# A seminar walk through a nanobody for adipose-secreted signaling protein

Our target is adipose-secreted signaling protein from Pectinidae, the scallop family, and our binder is a nanobody.

Target sequence: MDPKENNGEHAHVHFEAEQVKAHDLEIQLKYVSEGRVEVHLGFLQMFHHYTVKFCIQDRLSEDIVADPSKNLYVHLKEYSPTEDGLGHNIEVEFHAIKEKLINETLTIKSSTDQTQTLDLLFMARVLGKGKGVPAIKNGIHCYKMDTEDDTDAHSDWQGF

Starting nanobody: QVQLQESGGGLVQPGGSLRLSCTASESLSNLYVMGWYRQISGKERELVARISFVLGIIDYSDSVKGRFTITRDNTKNTVYLQMNSLKRGDTAVYYCNARKYYGASPKDIWGQGTQVTVSS

Predicted complex (target, then binder):
Amino acid sequence: MDPKENNGEHAHVHFEAEQVKAHDLEIQLKYVSEGRVEVHLGFLQMFHHYTVKFCIQDRLSEDIVADPSKNLYVHLKEYSPTEDGLGHNIEVEFHAIKEKLINETLTIKSSTDQTQTLDLLFMARVLGKGKGVPAIKNGIHCYKMDTEDDTDAHSDWQGF
Amino acid sequence: QVQLQESGGGLVQPGGSLRLSCTASESLSNLYVMGWYRQISGKERELVARISFVLGIIDYSDSVKGRFTITRDNTKNTVYLQMNSLKRGDTAVYYCNARKYYGASPKDIWGQGTQVTVSS
């Protein structure tokens, strides 16, 4: 059982706009180790599809490539070198298609030397229908919501 | 919001030295690139020196290379600019900058500026 069900008390410790600090409204990056950056997206809504924009520091070439993605959640959409030459502006599509804690890696590489790599670990908590409306971080924008037909009540079953 | 406090400016003769300090109001973790810019009267603000501890890169403008040294003290959340062999052309307001790499775009945070005057 993934989440503990504790319904009543959670409401008053939830994410009201007044309680969200300015720091919490920004996408947080954590440079964990050489070649790995955690991208903390916070809480997202299930059945929403987002663009996610952020800036990173890196030593990759100006032109980069992404490994072919086998996951369903995150895909590189656009990038550009930063003006100061110390990294890249990154835009990804993030698809919040399942209610869970998501940890998904997108690997990007220098186009000129594909042994120079950077793993972007996207971390998000996707909230199911009726579980509240999260404060969406700056740089994250919903561009599409699935309809009832797209989400069919049976699409949530897991092998029945 | 991070605040930057500069100190160490002043009047000095040509050939002299000054050390500028910039202290941040919070830890500047690996999310920041920090540096010094200057504005010479009648000119646009220009980079003097910057350091990225994430990348281990230090950049100097050509006009100060070999004369100025940027360093950082993580325990004091402070960045220093040691300015040696000062010239009259170094007279400017010096600004500390911290650039944060997260969110939708890079964000600059500026100090209030400190005057450096090189004159006999």
């Amino acid at each position: 059982m993934d989440p503990k069900e504790n319904n009543g008390e959670h409401a008053h410790v939830h994410f009201e706009a007044e309680q969200v600090k300015a720091h919490d409204l920004e996408i947080q990056l954590k440079y964990v180790s050489e070649g790995r950056v955690e991208v903390h997206l916070g809480f997202l809504q299930m059945f929403h599809h987002y663009t996610v924009k952020f800036c990173i520091q890196d030593r990759l070439s100006e032109d980069i490539v992404a490994d072919p993605s086998k996951n369903l959640y995150v895909h590189l959409k656009e990038y550009s070198p930063t003006e100061d030459g110390l990294g890249h502006n990154i835009e990804v599509e993030f698809h919040a298609i399942k209610e869970k804690l998501i940890n998904e890696t997108l690997t990007i590489k220098s186009s000129t030397d594909q042994t120079q790599t950077l793993d972007l670990l996207f971390m998000a908590r996707v909230l199911g229908k009726g579980k509240g409306v999260p404060a969406i971080k700056n740089g994250i924008h919903c561009y599409k919501m699935d309809t009832e037909d797209d989400t069919d009540a049976h699409s949530d079953w897991q092998g029945f | 919001q991070v605040q930057l406090q500069e100190s160490g400016g002043g009047l000095v003769q040509p050939g002299g030295s000054l050390r500028l300090s910039c202290t941040a109001s919070e830890s500047l973790s690996n999310l920041y690139v920090m540096g010094w810019y200057r504005q010479i009267s009648g000119k646009e603000r220009e980079l003097v020196a910057r350091i990225s501890f994430v990348l281990g890169i230090i950049d100097y403008s050509d006009s100060v290379k070999g004369r100025f040294t940027i360093t950082r003290d993580n325990t004091k959340n402070t960045v220093y600019l040691q300015m040696n062999s000062l010239k009259r052309g170094d007279t400017a307001v010096y600004y500390c900058n911290a650039r944060k790499y997260y969110g939708a775009s890079p964000k600059d945070i500026w100090g209030q500026g400190t005057q450096v005057t090189v004159s006999s």

Everything I'll show you is computed: a prediction model supplied the structures and the verdicts alike, and nobody measured binding. Residues are counted straight along each chain, not by an antibody numbering scheme.

## S105->P

We began in the binder's CDR3 loop, with a single mutation, S105->P. The old serine made only light contact with the target's C55.

So, the S105->P variant versus the starting nanobody: predicted to bind tighter, by a plain margin. It became the current lead, and P105 was carried forward.

The proline itself did little at the surface, lightly meeting the target's C55 and N89. Nearby, though, the binder's Y102 gained a backbone-to-backbone hydrogen bond with C55. Proline restricts its own backbone, so perhaps a stiffer loop helped more than the new side chain's contacts did.

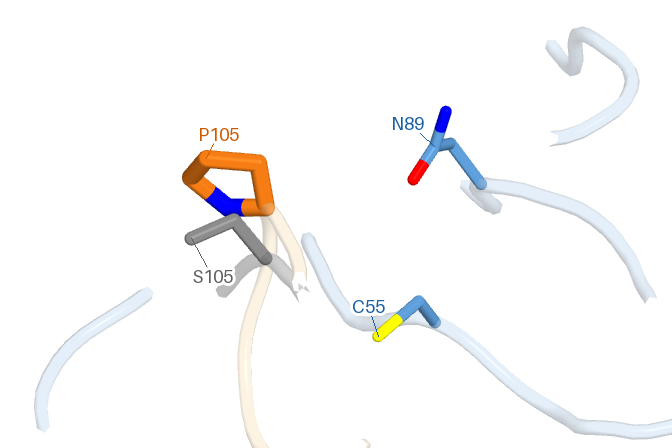
S105->P in close-up, with the old serine in gray, the new proline in orange and the target's C55 and N89 in blue. Each close-up shows one of several predicted models, with close polar atoms joined by dashes; the text counts only contacts that most of the models share.

## L55->W

Next we moved to CDR2, and the mutation L55->W. In the current lead, L55 rested against the target's Q57, D58 and L86, while its backbone hydrogen-bonded to R59.

The modeled complex suggested that L55->W, versus the current lead, loosened binding to the target by a large amount. The lead stayed as it was.

The tryptophan still lay against Q57 and D58, but the contact with L86 and the hydrogen bond to R59 were both gone. Tryptophan is much bulkier than leucine, so it was probably too large to settle into the same place.

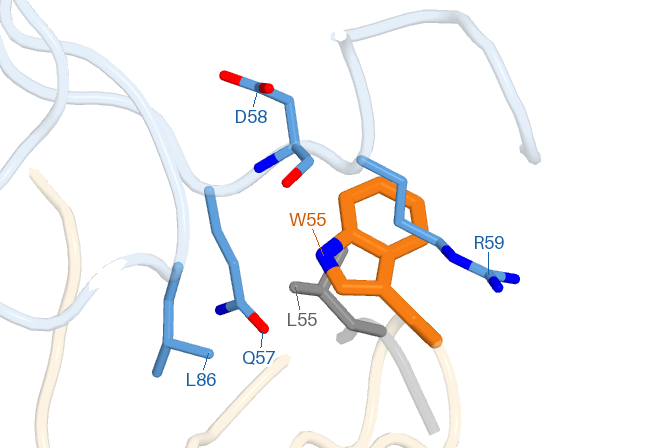
L55->W in close-up, with the target's Q57, D58, R59 and L86.

## V33->M, R50->M and K100->H

This design changed all three loops at once. In CDR1, V33 sat against the target's L86. In CDR2, the side chain of R50 hydrogen-bonded to the backbone of D84 and also lay along L86. In CDR3, K100 made slight contact with H23.

With V33->M, R50->M and K100->H applied to the binder, binding was predicted to go down, and far down. None of the three was kept.

Both methionines still covered L86, but the hydrogen bond to D84 disappeared, and H100 found no lasting partner. Elsewhere, the binder's L31 came away from the target's Y31, and Y102 lost its backbone pairing with C55. The side chain of Y32 did gain a hydrogen bond to the backbone of L29. Methionine can't replace arginine's charge or its hydrogen bonding, which may be part of the story, but three mutations together don't let us assign the blame.

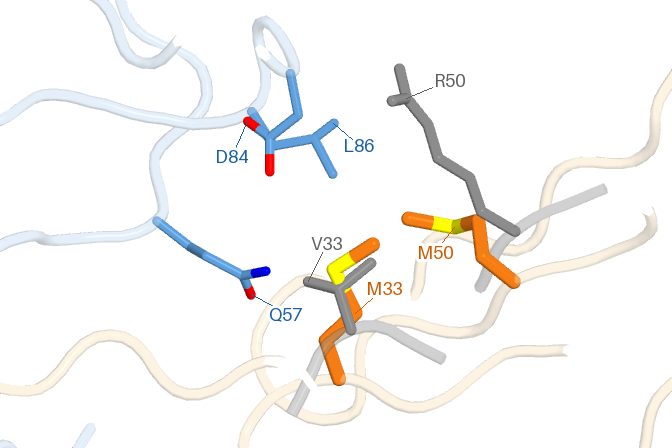
V33->M and R50->M in close-up, with the target's Q57, D84 and L86.

## V33->T, Y101->D and G103->S

Here V33 came up again, along with two CDR3 positions. Y101 was a busy residue: it lay against the target's C55, I56, Q57 and T82 and hydrogen-bonded to D84. G103 brushed past E26, F54 and C55.

The grip of the V33->T, Y101->D, G103->S variant on the target was predicted to be far looser than before. The current lead held its place.

The model couldn't place this variant with any confidence, so there are no new contacts to read. One likely contributor is D101, which gives up an aromatic ring and brings a negative charge towards the target's own acidic D84.

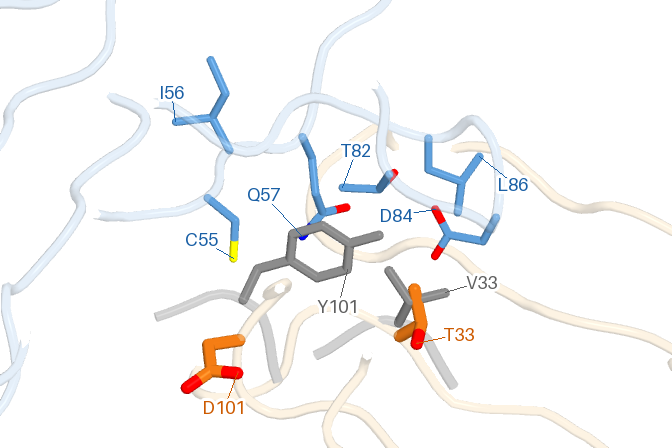
Y101->D and V33->T in close-up, the variant laid onto the earlier design's pose, with the target's C55, I56, Q57, T82, D84 and L86.

## E26->S

Now a single mutation in CDR1, E26->S. This is the binder's E26, not the target's residue of the same number. It had no lasting contact with the target.

Introduced into the binder, E26->S gave an affinity that was predicted to be conserved, about level with the current lead. With nothing gained, it wasn't carried forward.

The new serine had no lasting contact either. The simplest inference is that this position lies outside the working interface, so even losing a charge there cost nothing.

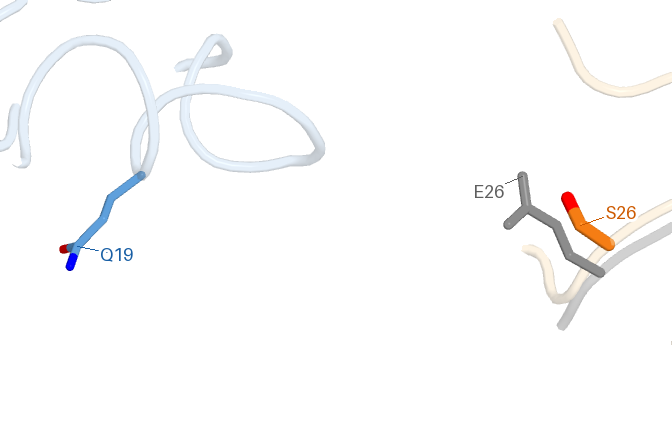
E26->S in close-up, with the target's Q19.

## L55->D

Back to position 55, this time with L55->D alone. Remember what the leucine did: it covered the target's Q57, D58 and L86, with a backbone hydrogen bond to R59.

So, the L55->D variant versus the current lead: predicted to bind far weaker. Leucine stayed.

Again, the model gave no pose worth trusting. Aspartate is charged where leucine was oily, a poor match for L86, and it would also put a negative charge near the target's D58. Either could explain the drop.

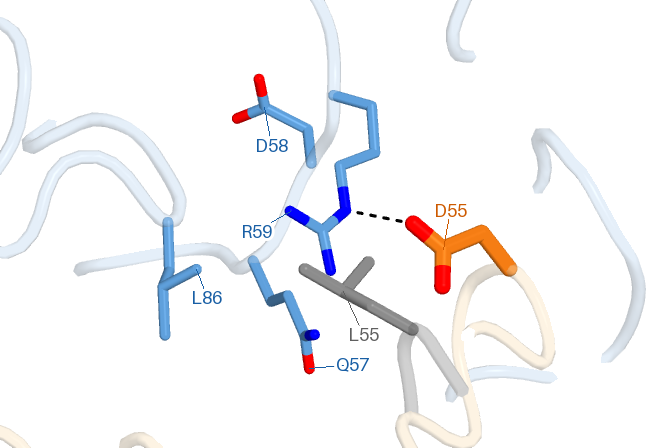
L55->D in close-up, with the target's Q57, D58, R59 and L86.

## L55->G, I57->K and K100->L

Position 55 changed once more, now in company. Its CDR2 neighbor I57 rested on the target's R59, and K100 in CDR3 had its slight contact with H23.

The modeled complex suggested that L55->G, I57->K and K100->L, versus the current lead, loosened binding to the target severely. All three were dropped.

No reliable placement came out of this one. Glycine has no side chain with which to cover L86, and lysine at 57 would bring a positive charge up to the positive R59. Both are plausible costs, but the design can't separate them.

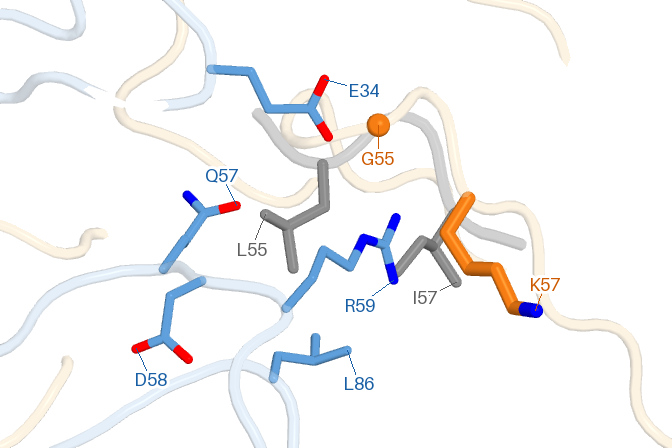
L55->G and I57->K in close-up, with the target's E34, Q57, D58, R59 and L86.

## L55->Y, G56->A and Y102->N

This design paired two CDR2 mutations with one in CDR3. L55 had its familiar contacts, G56 lightly met the target's R59, and Y102 lay against E26 while its backbone paired with that of C55.

With L55->Y, G56->A and Y102->N applied to the binder, binding was predicted to go up, by a plain margin. All three went forward alongside P105.

Y55 left L86 but covered Q57, D58 and R59, and its side chain hydrogen-bonded to the backbone of Q57. A56 had no lasting contact. N102 kept the backbone pairing with C55 and added a side-chain hydrogen bond to the backbone of I27. Those two polar side chains may have paid their way through the new hydrogen bonds, though we can't say which mutation mattered most.

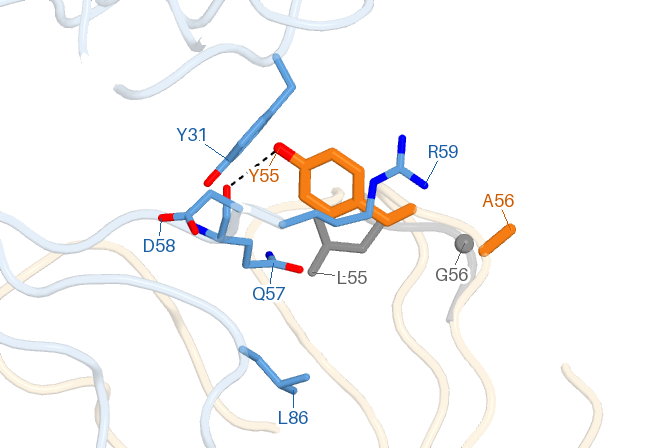
L55->Y and G56->A in close-up, with the target's Y31, Q57, D58, R59 and L86.

## Y55->L, R99->K and N102->V

Two of those new residues changed again here: Y55 went back to leucine, and N102 became valine. The third mutation, R99->K, was in CDR3, where the arginine formed a salt bridge with the target's D84.

The grip of the Y55->L, R99->K, N102->V variant on the target was predicted to be plainly tighter than before. It became the current lead, carrying L55, A56, K99, V102 and P105.

L55 recovered its contact with L86 and its backbone hydrogen bond to R59. K99 lay against D84, and V102 kept only the backbone pairing with C55. V33 now reached Q57 as well, while L31 lost a backbone hydrogen bond to that residue. Lysine preserves the positive charge opposite D84, which probably explains why the swap at 99 was tolerated. The source of the gain itself remains unresolved.

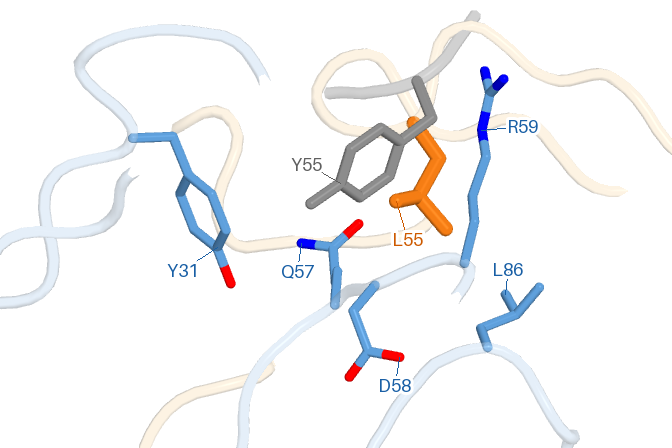
Y55->L in close-up, with the target's Y31, Q57, D58, R59 and L86.

## K99->S

That new lysine was then changed by itself: K99->S. K99 lay against the target's D84.

Introduced into the binder, K99->S gave an affinity that was predicted to be badly compromised. K99 stayed.

The serine only grazed D84, and the binder's I57 settling against R59 didn't make up for it. Serine is short and uncharged, so the likely loss is the positive partner for D84.

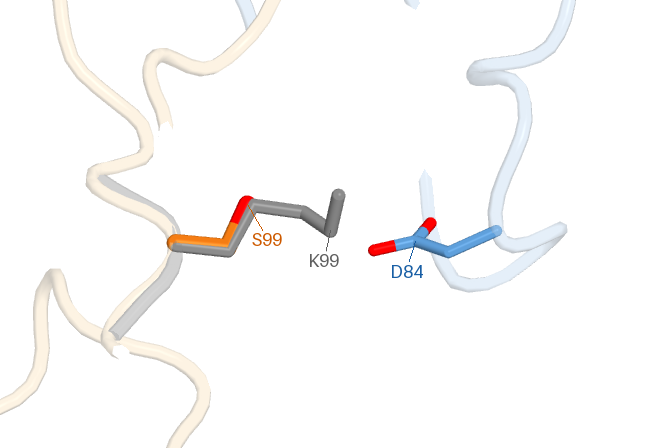
K99->S in close-up, with the target's D84.

## P105->L

Next we revisited our first position, with P105->L. In the current lead, P105 had just a light contact with the target's N89.

So, the P105->L variant versus the current lead: predicted to bind far weaker. Proline stayed.

The whole binder shifted on the target, and L105 ended up without a lasting contact. A104 moved onto I27 and paired backbone to backbone with C55, and Y32 met Q57. In exchange, N30 lost its backbone hydrogen bond to Q57, L31 left Y31, and V33 left Q57. Leucine is oily too, so oiliness alone evidently isn't what this position needs; proline's restricted backbone is the likelier asset.

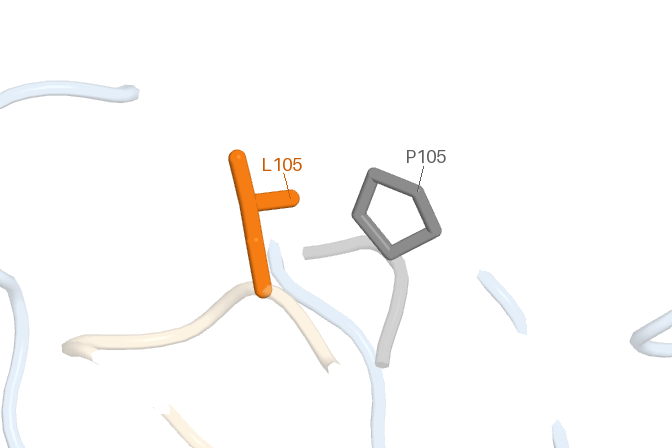
P105->L in close-up, the old binder laid onto the new pose, with no target residue near enough to be drawn.

## R50->K, D59->Y and P105->A

Position 105 appeared again, with two CDR2 mutations. R50 still hydrogen-bonded through its side chain to the backbone of the target's D84 and lay along L86. D59 lightly touched L86.

The modeled complex suggested that R50->K, D59->Y and P105->A, versus the current lead, loosened binding to the target dramatically. Nothing was kept.

The pose was too uncertain to interpret. Lysine keeps arginine's positive charge, so a lost charge at 50 can't be the reason, and the contacts take us no further.

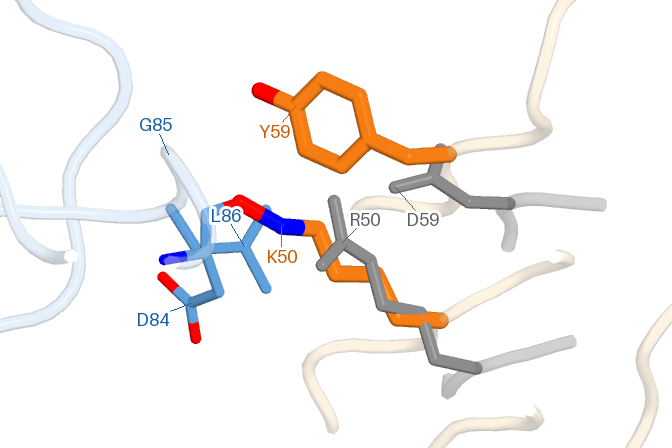
R50->K and D59->Y in close-up, with the target's D84, G85 and L86.

## L31->M, V33->Q and P105->L

P105->L returned here with two CDR1 mutations. L31 sat against the target's Y31, and V33 against Q57 and L86.

With L31->M, V33->Q and P105->L applied to the binder, binding was predicted to go down by a large amount. The lead was unchanged.

The binder shifted again. M31 just grazed Y31, while Q33 and L105 had no lasting contacts. S29 and Y32 picked up contacts around the target's K30 and Y31, but N30 lost its hydrogen bond to Q57, R50 left L86, and K99 left D84. P105->L had already done this much harm alone, so it may account for most of the drop.

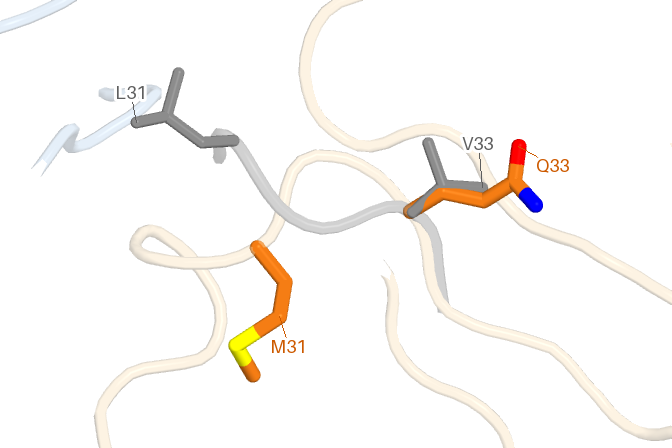
L31->M and V33->Q in close-up, the old binder laid onto the new pose, with no target residue near enough to be drawn.

## V54->D, I57->F and Y101->R

This one took in two CDR2 positions and the busy tyrosine. V54 lay against the target's Y31 and Q57, I57 lightly met R59 and L86, and Y101 covered C55 and Q57 while hydrogen-bonding to D84.

The grip of the V54->D, I57->F, Y101->R variant on the target was predicted to be far looser than before. All three were set aside.

Once more there was no trustworthy pose. D54 would put a charge where an oily valine had met an aromatic ring, a likely cost, but it wasn't tested alone.

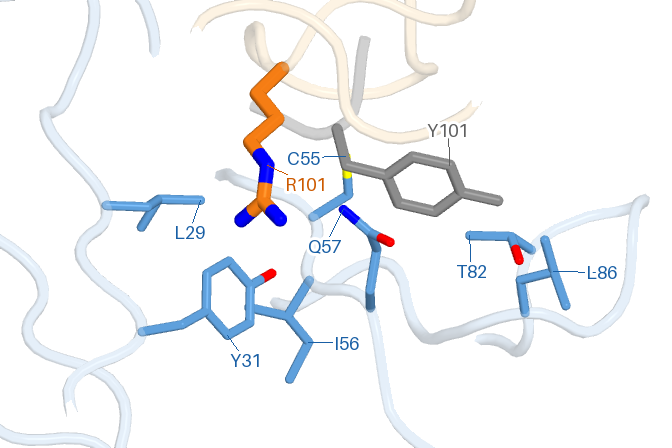
Y101->R in close-up, the variant laid onto the earlier design's pose, with the target's L29, Y31, C55, I56, Q57, T82 and L86.

## V102->Y

A single mutation followed in CDR3, V102->Y, restoring the starting residue. V102 contributed its backbone pairing with the target's C55.

Introduced into the binder, V102->Y gave an affinity that was predicted to be compromised, plainly though not drastically. Valine stayed.

The tyrosine touched E26, I27, L29, F54 and C55, all lightly, and the backbone pairing was lost. Y101 gained a hydrogen bond to T82, and a backbone hydrogen bond to Q57 passed from N30 to L31. The larger side chain may have crowded the backbone out of its pairing.

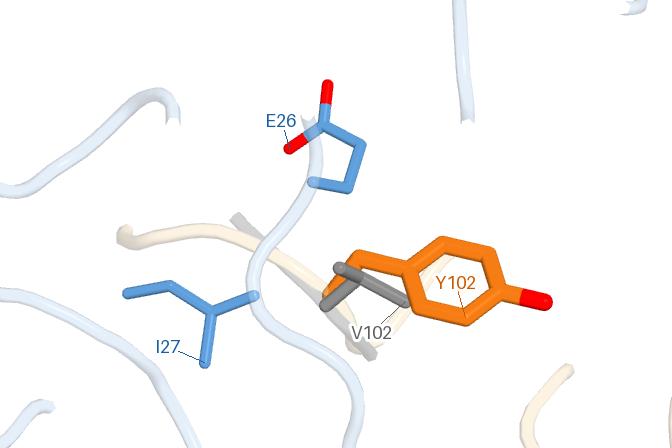
V102->Y in close-up, the old binder laid onto the new pose, with the target's E26 and I27.

## V33->A, Y101->N and A104->S

Finally, V33 and Y101 changed together with A104, which rested on the target's F54 and N89.

So, the V33->A, Y101->N, A104->S variant versus the current lead: predicted to bind far weaker. The lead survived.

The pose shifted. A33 had no lasting contact, N101 moved onto Y31, and S104 hydrogen-bonded to E26. Y32, I57 and G103 found new partners, but N30, L31 and L55 lost contacts with Q57, Y31 and L86 respectively. Alanine is smaller than valine, and asparagine has no aromatic ring, so lost coverage is a reasonable guess, with the shares unknown.

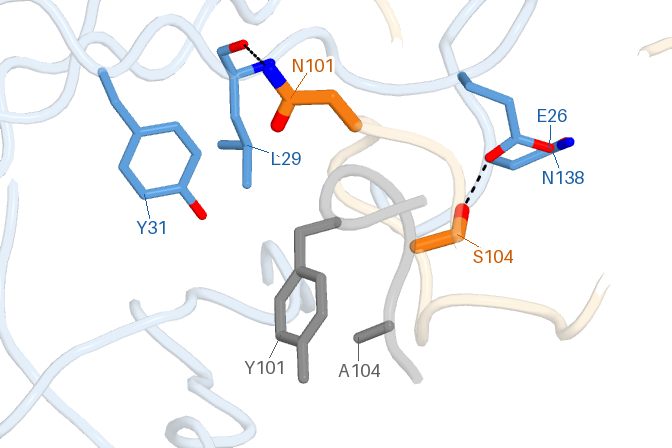
Y101->N and A104->S in close-up, the old binder laid onto the new pose, with the target's E26, L29, Y31 and N138.

## The overall best

The best design was the one that came out of Y55->L, R99->K and N102->V. Against the starting nanobody it carried G56->A, R99->K, Y102->V and S105->P, with leucine back at 55, and it was predicted to bind far tighter.

Final nanobody: QVQLQESGGGLVQPGGSLRLSCTASESLSNLYVMGWYRQISGKERELVARISFVLAIIDYSDSVKGRFTITRDNTKNTVYLQMNSLKRGDTAVYYCNAKKYVGAPPKDIWGQGTQVTVSS

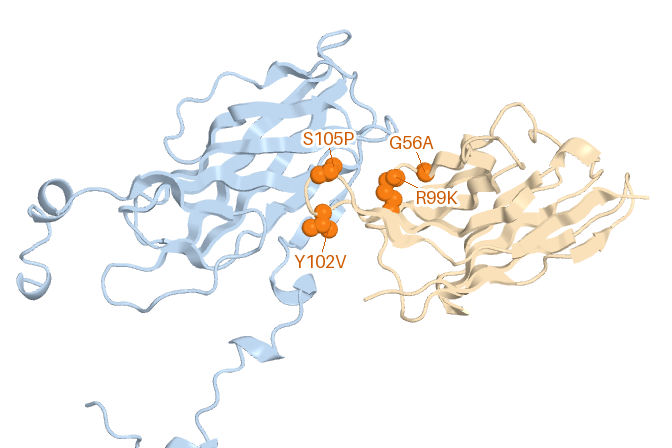
The whole final complex, with the target in pale blue, the binder in pale orange and the side chains that differ from the start as orange spheres.

## What the predictions favor against this target

Around the target's L86 and Q57, the predictions favor a modest oily side chain at 55. Leucine served best, and tryptophan and aspartate each failed alone. Tyrosine was acceptable in one combination. V33 and V54 also supply oily cover, and every design that replaced either did badly, though always with other mutations present.

Facing D84, they favor a positive charge at 99: arginine and lysine both worked, while serine alone was costly. R50 and Y101 also reach D84, and keeping both looks prudent, although neither was ever tested by itself.

Along C55, they favor proline at 105, where leucine alone was harmful, and a residue at 102 that leaves the backbone pairing intact. Valine did that in the final design; tyrosine, put back there, did not.

What to avoid, then, is extra bulk or negative charge at 55, loss of the positive charge at 99, and loss of the proline at 105. The binder's E26, out of contact, looks free to vary.